# Substitutions in a minibinder against Chitinophaga cytochrome c

The target is cytochrome c from Chitinophaga.

Target sequence: MSRLLLNTALAAMPFVLLAACHPGGKDKQALQARIDSLQEKVNAAYVPGTGEIMNNIIQPHHLKLWIAGSDENWVLADYELHLLSGGFKRIEKFHKGSPEAIALQMIYPEIDSVKEAINGQKKELFKKHFLLMTNTCNTCHHATNNPFVVIKVPDKEAFSNQQF

Starting binder: DKEYEKNIRKMIDKLPISSIAGILKGLSEASDDYSKHQKKLAKIALEKYVSAKDDPKNLKLLKGLAVHFGQHPEFKPIMAKVLDA

Modelled complex:
């Protein structure tokens, strides 16, 4: 009688202690399942690359901005500058912490100088600051080990389906 | 303004020294005529780059840049340190 009761009591004590430890294990499993689900959603999300943003948003609006400002269409120039700036903001949003995103801080003062020239409706000042902004595009390319990507002031129209 | 200078200093502090060298090379190759913002960028980048005393590649590039930036009065004090090294 005493040996059987002792063995049952010892077995019950370990199971009680193990049961007390299991609530933390289930909480960790639920948290891990949540983390795995969120990670799968993040991995499936579309994230545009820096080069894609440069080619598809920034470069087209750099060209359109030049055309609009050179034609003294100041309303359109302001619109194109806004969209150009939005392209840089997207790089900062999607690639935060990358050298490319960090280095973009050098472009915003030049964008503001172009904005001032547009607001003042000063064609020659616009052309000057557009060139200085374009030089900063290339400076950032040097800073990010892409010196072979050289941006220049546009010399050809590429958007024959838009009136400037 | 002060906000753009604050942002440029924060940028320079976060970038690797190779990127700082790239900024200075890019500015030196683009033009001899700089915006006020590009002059400020160059000054802050030069201050950081001069402090990189433990990299022989930085010293060689910095001496090459001293000739270019030494032509501008605002950079002469910084470049004097480089030319004496």
């Amino acid at each position: 009688m005493s040996r059987l009761l002792l063995n049952t009591a010892l077995a019950a004590m370990p199971f009680v202690l193990l049961a007390a430890c299991h609530p933390g294990g289930k909480d960790k499993q639920a948290l891990q399942a949540r983390i795995d689900s969120l990670q799968e959603k993040v991995n499936a999300a579309y994230v545009p690359g820096t080069g894609e943003i440069m080619n598809n948003i920034i470069q087209p609006h750099h060209l359109k901005l030049w055309i609009a400002g050179s034609d003294e269409n100041w309303v359109l120039a302001d619109y194109e500058l806004h969209l150009l700036s939005g392209g840089f903001k997207r790089i900062e949003k999607f690639h935060k912490g990358s050298p490319e995103a960090i280095a973009l801080q050098m472009i915003y003062p030049e964008i503001d100088s172009v904005k001032e020239a547009i607001n003042g409706q000063k064609k020659e000042l616009f052309k000057k600051h557009f060139l200085l902004m374009t030089n900063t595009c290339n400076t950032c390319h040097h800073a990010t080990n892409n010196p072979f990507v050289v941006i220049k002031v546009p010399d050809k129209e590429a958007f024959s389906n838009q009136q400037f | 303004d002060k906000e753009y200078e604050k942002n440029i200093r924060k940028m320079i502090d976060k970038l690797p020294i190779s990127s700082i060298a790239g900024i200075l090379k890019g500015l030196s190759e683009a033009s001899d005529d700089y915006s006020k913002h590009q002059k400020k960028l160059a000054k802050i980048a030069l201050e950081k780059y001069v402090s990189a005393k433990d990299d022989p590649k930085n010293l060689k590039l910095l001496k090459g840049l001293a000739v270019h930036f030494g032509q501008h009065p605002e950079f002469k004090p910084i470049m004097a340190k480089v030319l004496d090294a």

All structures and binding outcomes here are computed predictions, not measurements.

## Helix 1, the following loop and helix 3

The first variant is I8->Y + L15->Y + H37->M. In the binder, I8 (helix 1) packs on target Q105 and M106, L15 (loop) on target P99 and I102, and H37 (helix 3) on target P109 and E110, with a hydrogen bond to target S113. Should the binder carry these substitutions, its predicted affinity will hold roughly steady. Y8 also reaches target P109 and Y15 hydrogen-bonds to the backbone of target P99 and A103, but M37 keeps only P109. Gains and losses may cancel, and the starting design remains the incumbent.

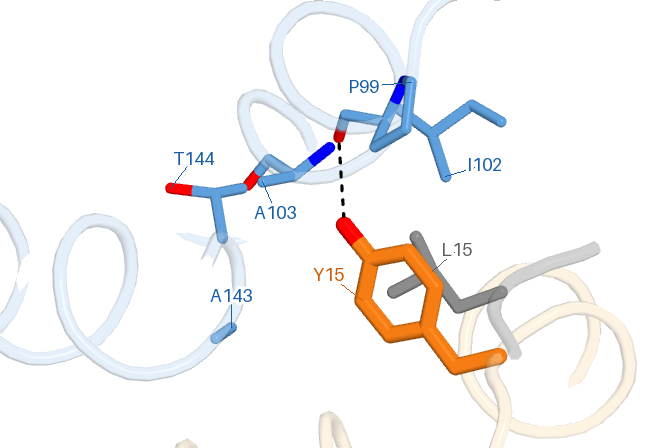
L15->Y near target P99, I102 and A103, with the old side chain gray, the new one orange and target residues blue. The close-ups each come from a single predicted structure, whose polar contacts are dashed; only those that persist from model to model count as bonds in the text.

N7->H + G22->T + H37->Y pairs a change at 37 with two at marginal contacts: N7 grazes target Q105, and G22 (helix 2) grazes target T139, H142 and A143. Under these substitutions, modelled affinity moves sharply downward. The binder shifts, H7 and T22 make no steady contact, and Y37 keeps only target P109. Threonine may crowd a spot where glycine lets the helices approach.

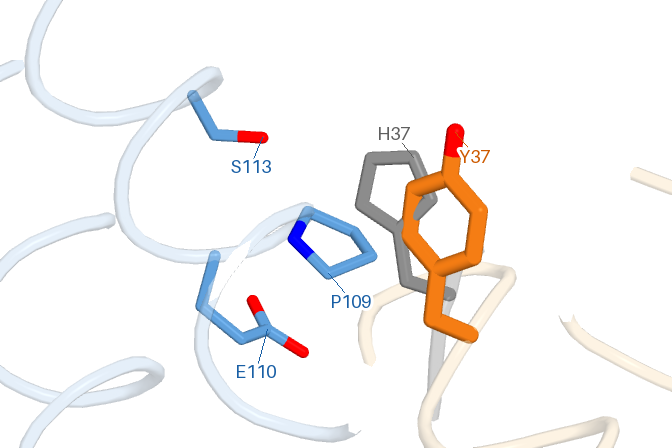
H37->Y beside target P109, E110 and S113.

Y4->F + M11->K + H37->R also alters position 37. In helix 1, Y4 packs on target P109 and hydrogen-bonds to target D112, while M11 lies against target I102, A103, Q105 and M106. After these changes, predicted affinity is far lower, with no reliable pose. Placing charged lysine on a largely nonpolar patch is a plausible cause, though not an isolated one.

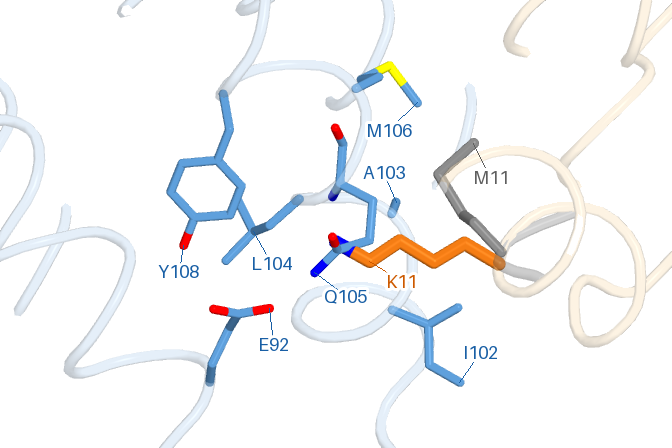
M11->K, overlaid on the incumbent's pose, near target I102, A103, Q105 and M106.

## Helix 2 and the flanking loops

In G22->K + E29->S + Q38->N, the first two positions lie in helix 2 and brush target H142, while Q38 (helix 3) hydrogen-bonds to target T136 and the L132 backbone. This variant's computed binding is much weaker than the incumbent's, and its placement is uncertain. Lysine may not fit at 22, and the shorter asparagine may fall short of glutamine's partners.

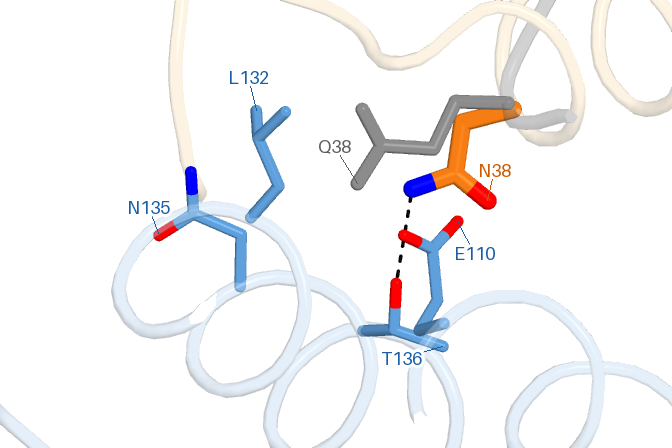
Q38->N near target L132, N135 and T136.

Y4->F + L15->F + I23->L revisits the contacts with target D112 and P99 and changes I23 (helix 2), which packs on target M106, T139 and A143. Once these are introduced, the predicted interaction weakens. F4 lacks the hydroxyl that bonded to target D112, F15 packs only on target A103, and L23 loses target A143. Staying hydrophobic is apparently not enough when shape changes.

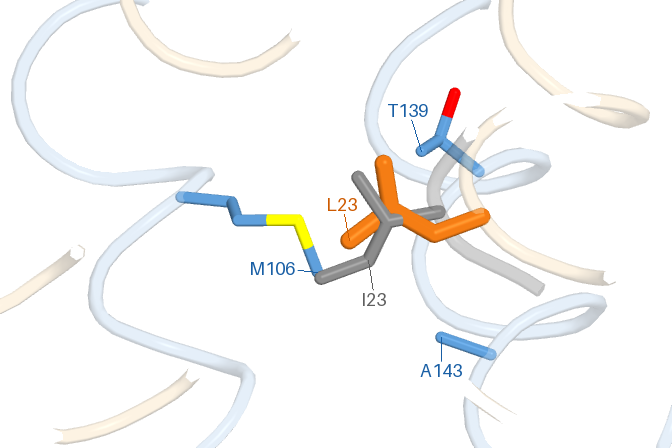
I23->L against target M106, T139 and A143.

K14->D + L15->I + S35->N changes two residues resting on target I102 and a loop serine that hydrogen-bonds to target E110. Should the binder carry them, its modelled affinity will fall. D14 and I15 still touch target I102, and N35 keeps the bond and adds target L132. However, I15 misses target P99, and the Y4 bond to target D112 disappears, either of which may contribute.

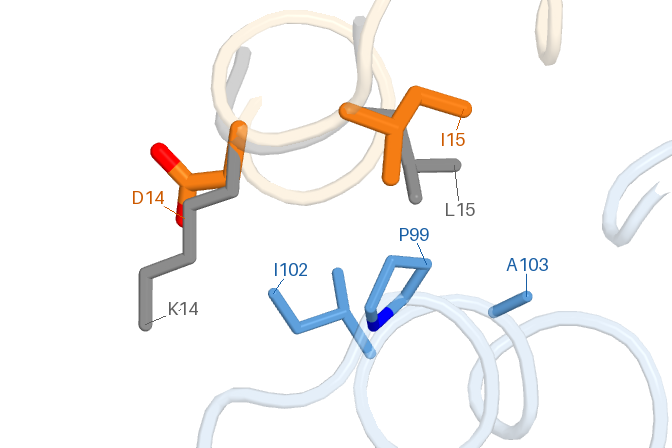
L15->I and K14->D near target P99, I102 and A103.

## The contacts of helices 2 and 3

In K25->Q + H37->R, K25 (helix 2) only skims target H142, and H37 sits on target P109, E110 and S113. Under this pair, predicted affinity moves upward, and the variant becomes the incumbent. Q25 remains peripheral. R37 forms a salt bridge with target E110, packs on P109, and hydrogen-bonds to S113 and the P109 backbone. Its long, positive side chain probably drives the gain, despite the lost Y4 bond to target D112. This also suggests that the earlier variant containing R37 suffered from its other substitutions.

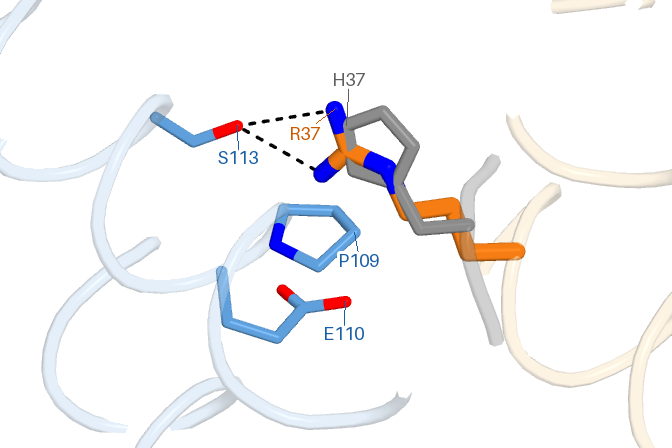
H37->R beside target P109, E110 and S113.

S19->D + G22->A alters helix 2 where S19 hydrogen-bonds to the backbone of target A143 and G22 lies close by. After these substitutions, computed affinity is far lower, and no dependable pose emerges. Aspartate cannot donate serine's hydrogen bond, and even alanine may be too large at 22.

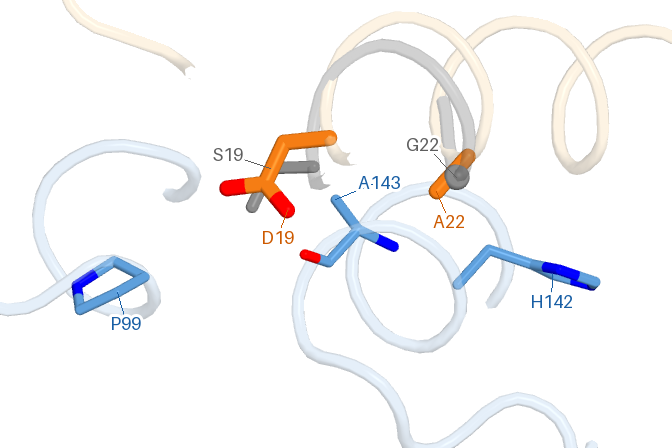
G22->A and S19->D near target P99, H142 and A143.

K14->R + G22->S + E29->R again replaces the glycine, along with K14, which rests on target I102, and E29, which now hydrogen-bonds to target H142. Binding is predicted to be much weaker than the incumbent's, with no settled pose. Crowding at 22 or charge reversal at 29 could be responsible.

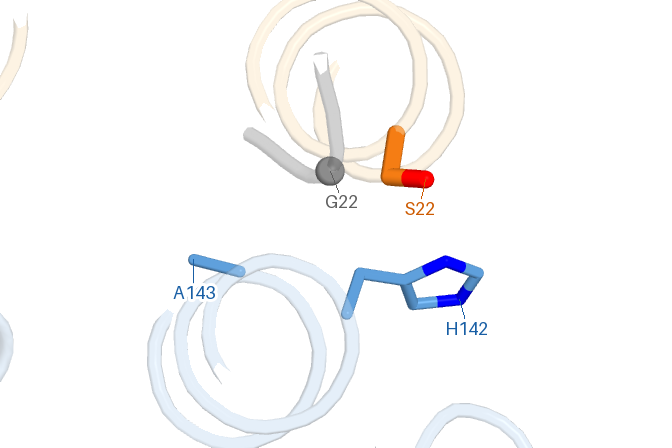
G22->S near target H142 and A143.

In L15->F + Q38->E, L15 covers target P99 and I102, and Q38 now only brushes target L132 and N135. Once the pair is introduced, the modelled interaction persists about unaltered, and the incumbent stays. F15 keeps both contacts and adds target A103, while E38 remains marginal. The loop seems able to accommodate a ring without clear benefit.

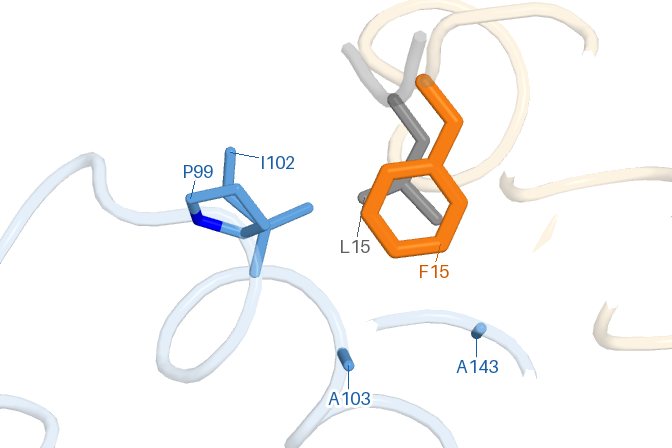
L15->F near target P99, I102 and A103.

G22->N + I23->V + G26->L changes the face of helix 2, where I23 packs on target M106, T139 and A143 and both glycines lie near target T139 and H142. Should the binder carry this set, its predicted affinity will fall steeply. No convincing pose is found, possibly because the added side chains hold the helix off the target.

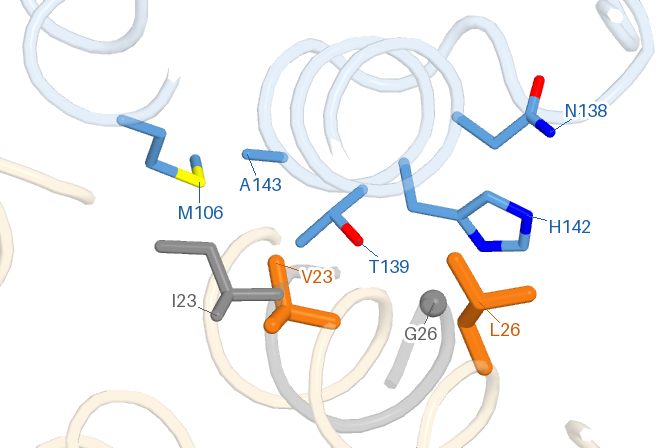
I23->V and G26->L near target M106, T139, H142 and A143.

## Helix 3 and its surroundings

In L27->A + A30->L + R37->I, helix 2 residues L27 and A30 respectively graze target T139 and pack on target N135, while R37 pairs with target E110. Under these substitutions, computed affinity moves far downward. A27 and L30 keep similar contacts, but I37 retains only target P109. Losing arginine's polar bonds probably outweighs the hydrogen bonds regained by binder Y4 and Q38.

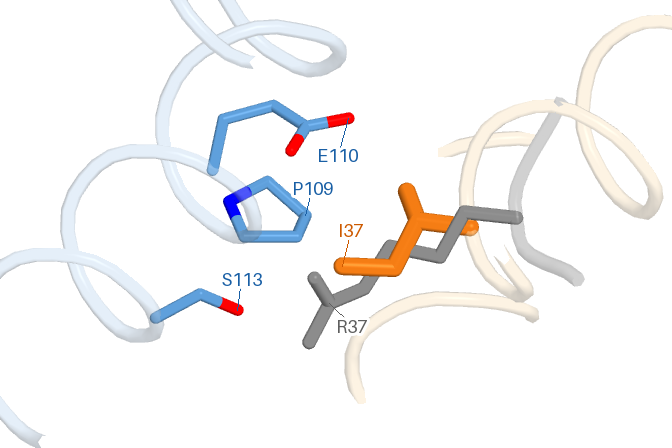
R37->I beside target P109, E110 and S113.

L15->I + I23->V + R37->Y changes the residues facing target P99, A143 and E110, respectively. After these changes, predicted affinity is lower. I15 loses target P99, V23 loses target A143, and Y37 packs on target P109 and E110 without a salt bridge. Small gains elsewhere apparently do not compensate.

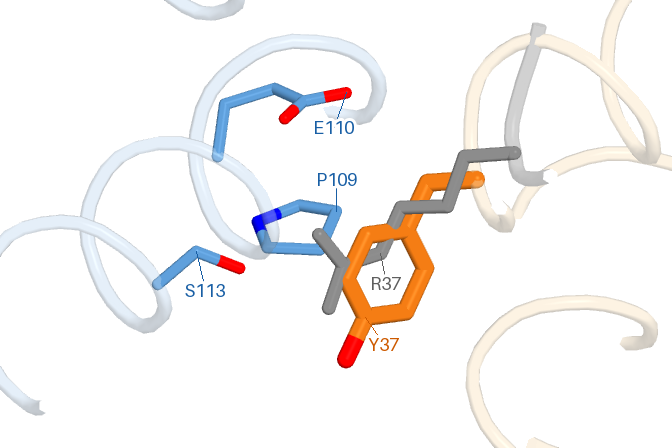
R37->Y beside target P109, E110 and S113.

Q38->E + L61->I + K81->P combines the light contact at target L132 and N135 with positions in helices 4 and 5 that make no steady contact. This variant's modelled binding is stronger than the incumbent's, and it takes over. E38 stays marginal and I61 and P81 make no steady contact, so the contacts do not explain the gain.

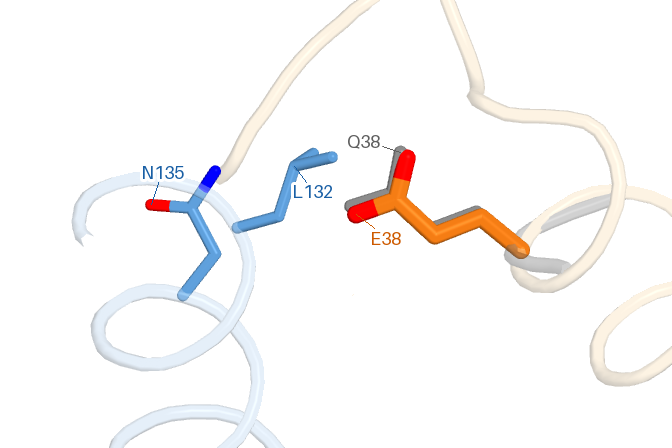
Q38->E near target L132 and N135.

In K14->F + Q25->T + R37->W, the original residues respectively rest on target I102, skim target H142, and bond to target E110 and S113. Once these substitutions are introduced, the predicted interaction weakens greatly. F14 and T25 keep the same partners, but W37 touches only target P109, pointing to the lost polar bonds as the cause.

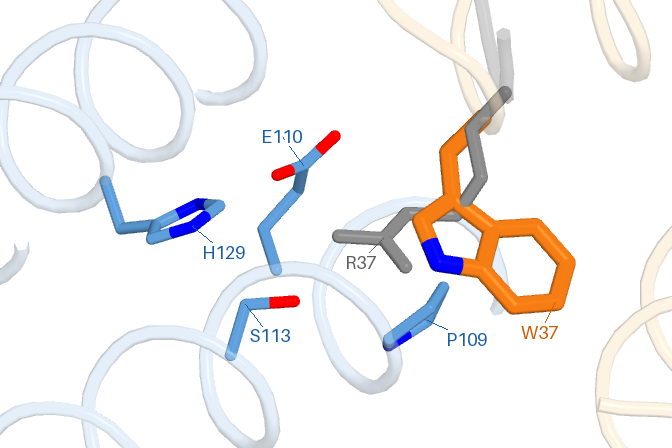
R37->W near target P109, E110, S113 and H129.

L15->Q + R37->N replaces the leucine on target P99 and I102 and the arginine on target P109, E110 and S113. Should the binder carry both, its computed affinity will fall sharply. Q15 keeps only a hydrogen bond to the target P99 backbone, and N37 only one to target E110. Single bonds seem a poor exchange for packing and a salt bridge.

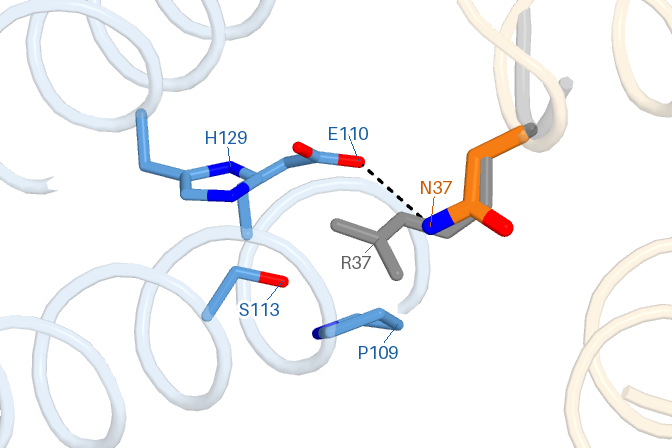
R37->N near target P109, E110, S113 and H129.

## The resulting interface

The best design carries K25->Q + H37->R + Q38->E + L61->I + K81->P. It is predicted to bind far better than the starting design, with a confidently modelled interface.

Final binder: DKEYEKNIRKMIDKLPISSIAGILQGLSEASDDYSKREKKLAKIALEKYVSAKDDPKNLKILKGLAVHFGQHPEFKPIMAPVLDA

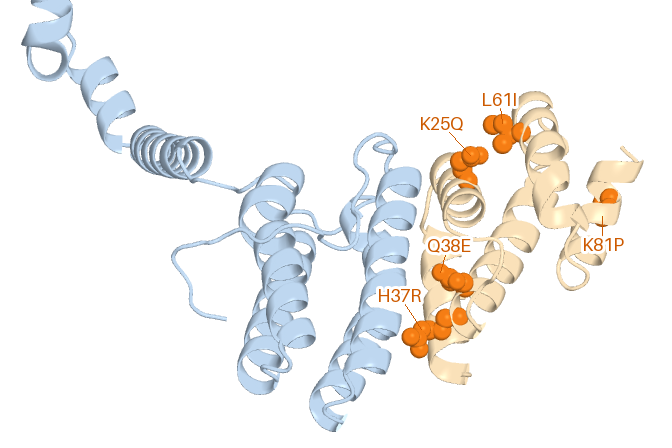
The final complex, with the target pale blue, the binder pale orange and the substituted side chains as orange spheres.

Every variant combines substitutions, so preferences at single positions are inferences. The predictions favor arginine at binder position 37, where it engages target P109, E110 and S113 together. They favor nonpolar coverage of target P99, I102, A103 and M106 by binder I8, M11, L15, I23 and L41, with Y4 on target P109. Position 15 tolerates an aromatic ring in some combinations, while isoleucine at 23 reaches target A143 where leucine and valine do not. Along helix 2, the favored design keeps S19 bonded to the target A143 backbone, E29 bonded to target H142, and glycine at 22 and 26.

The predictions argue against any side chain at 22, since every variant with one fares far worse. They also disfavor uncharged replacements for R37 and, more tentatively, charge at 11 or 19 and isoleucine or glutamine at 15.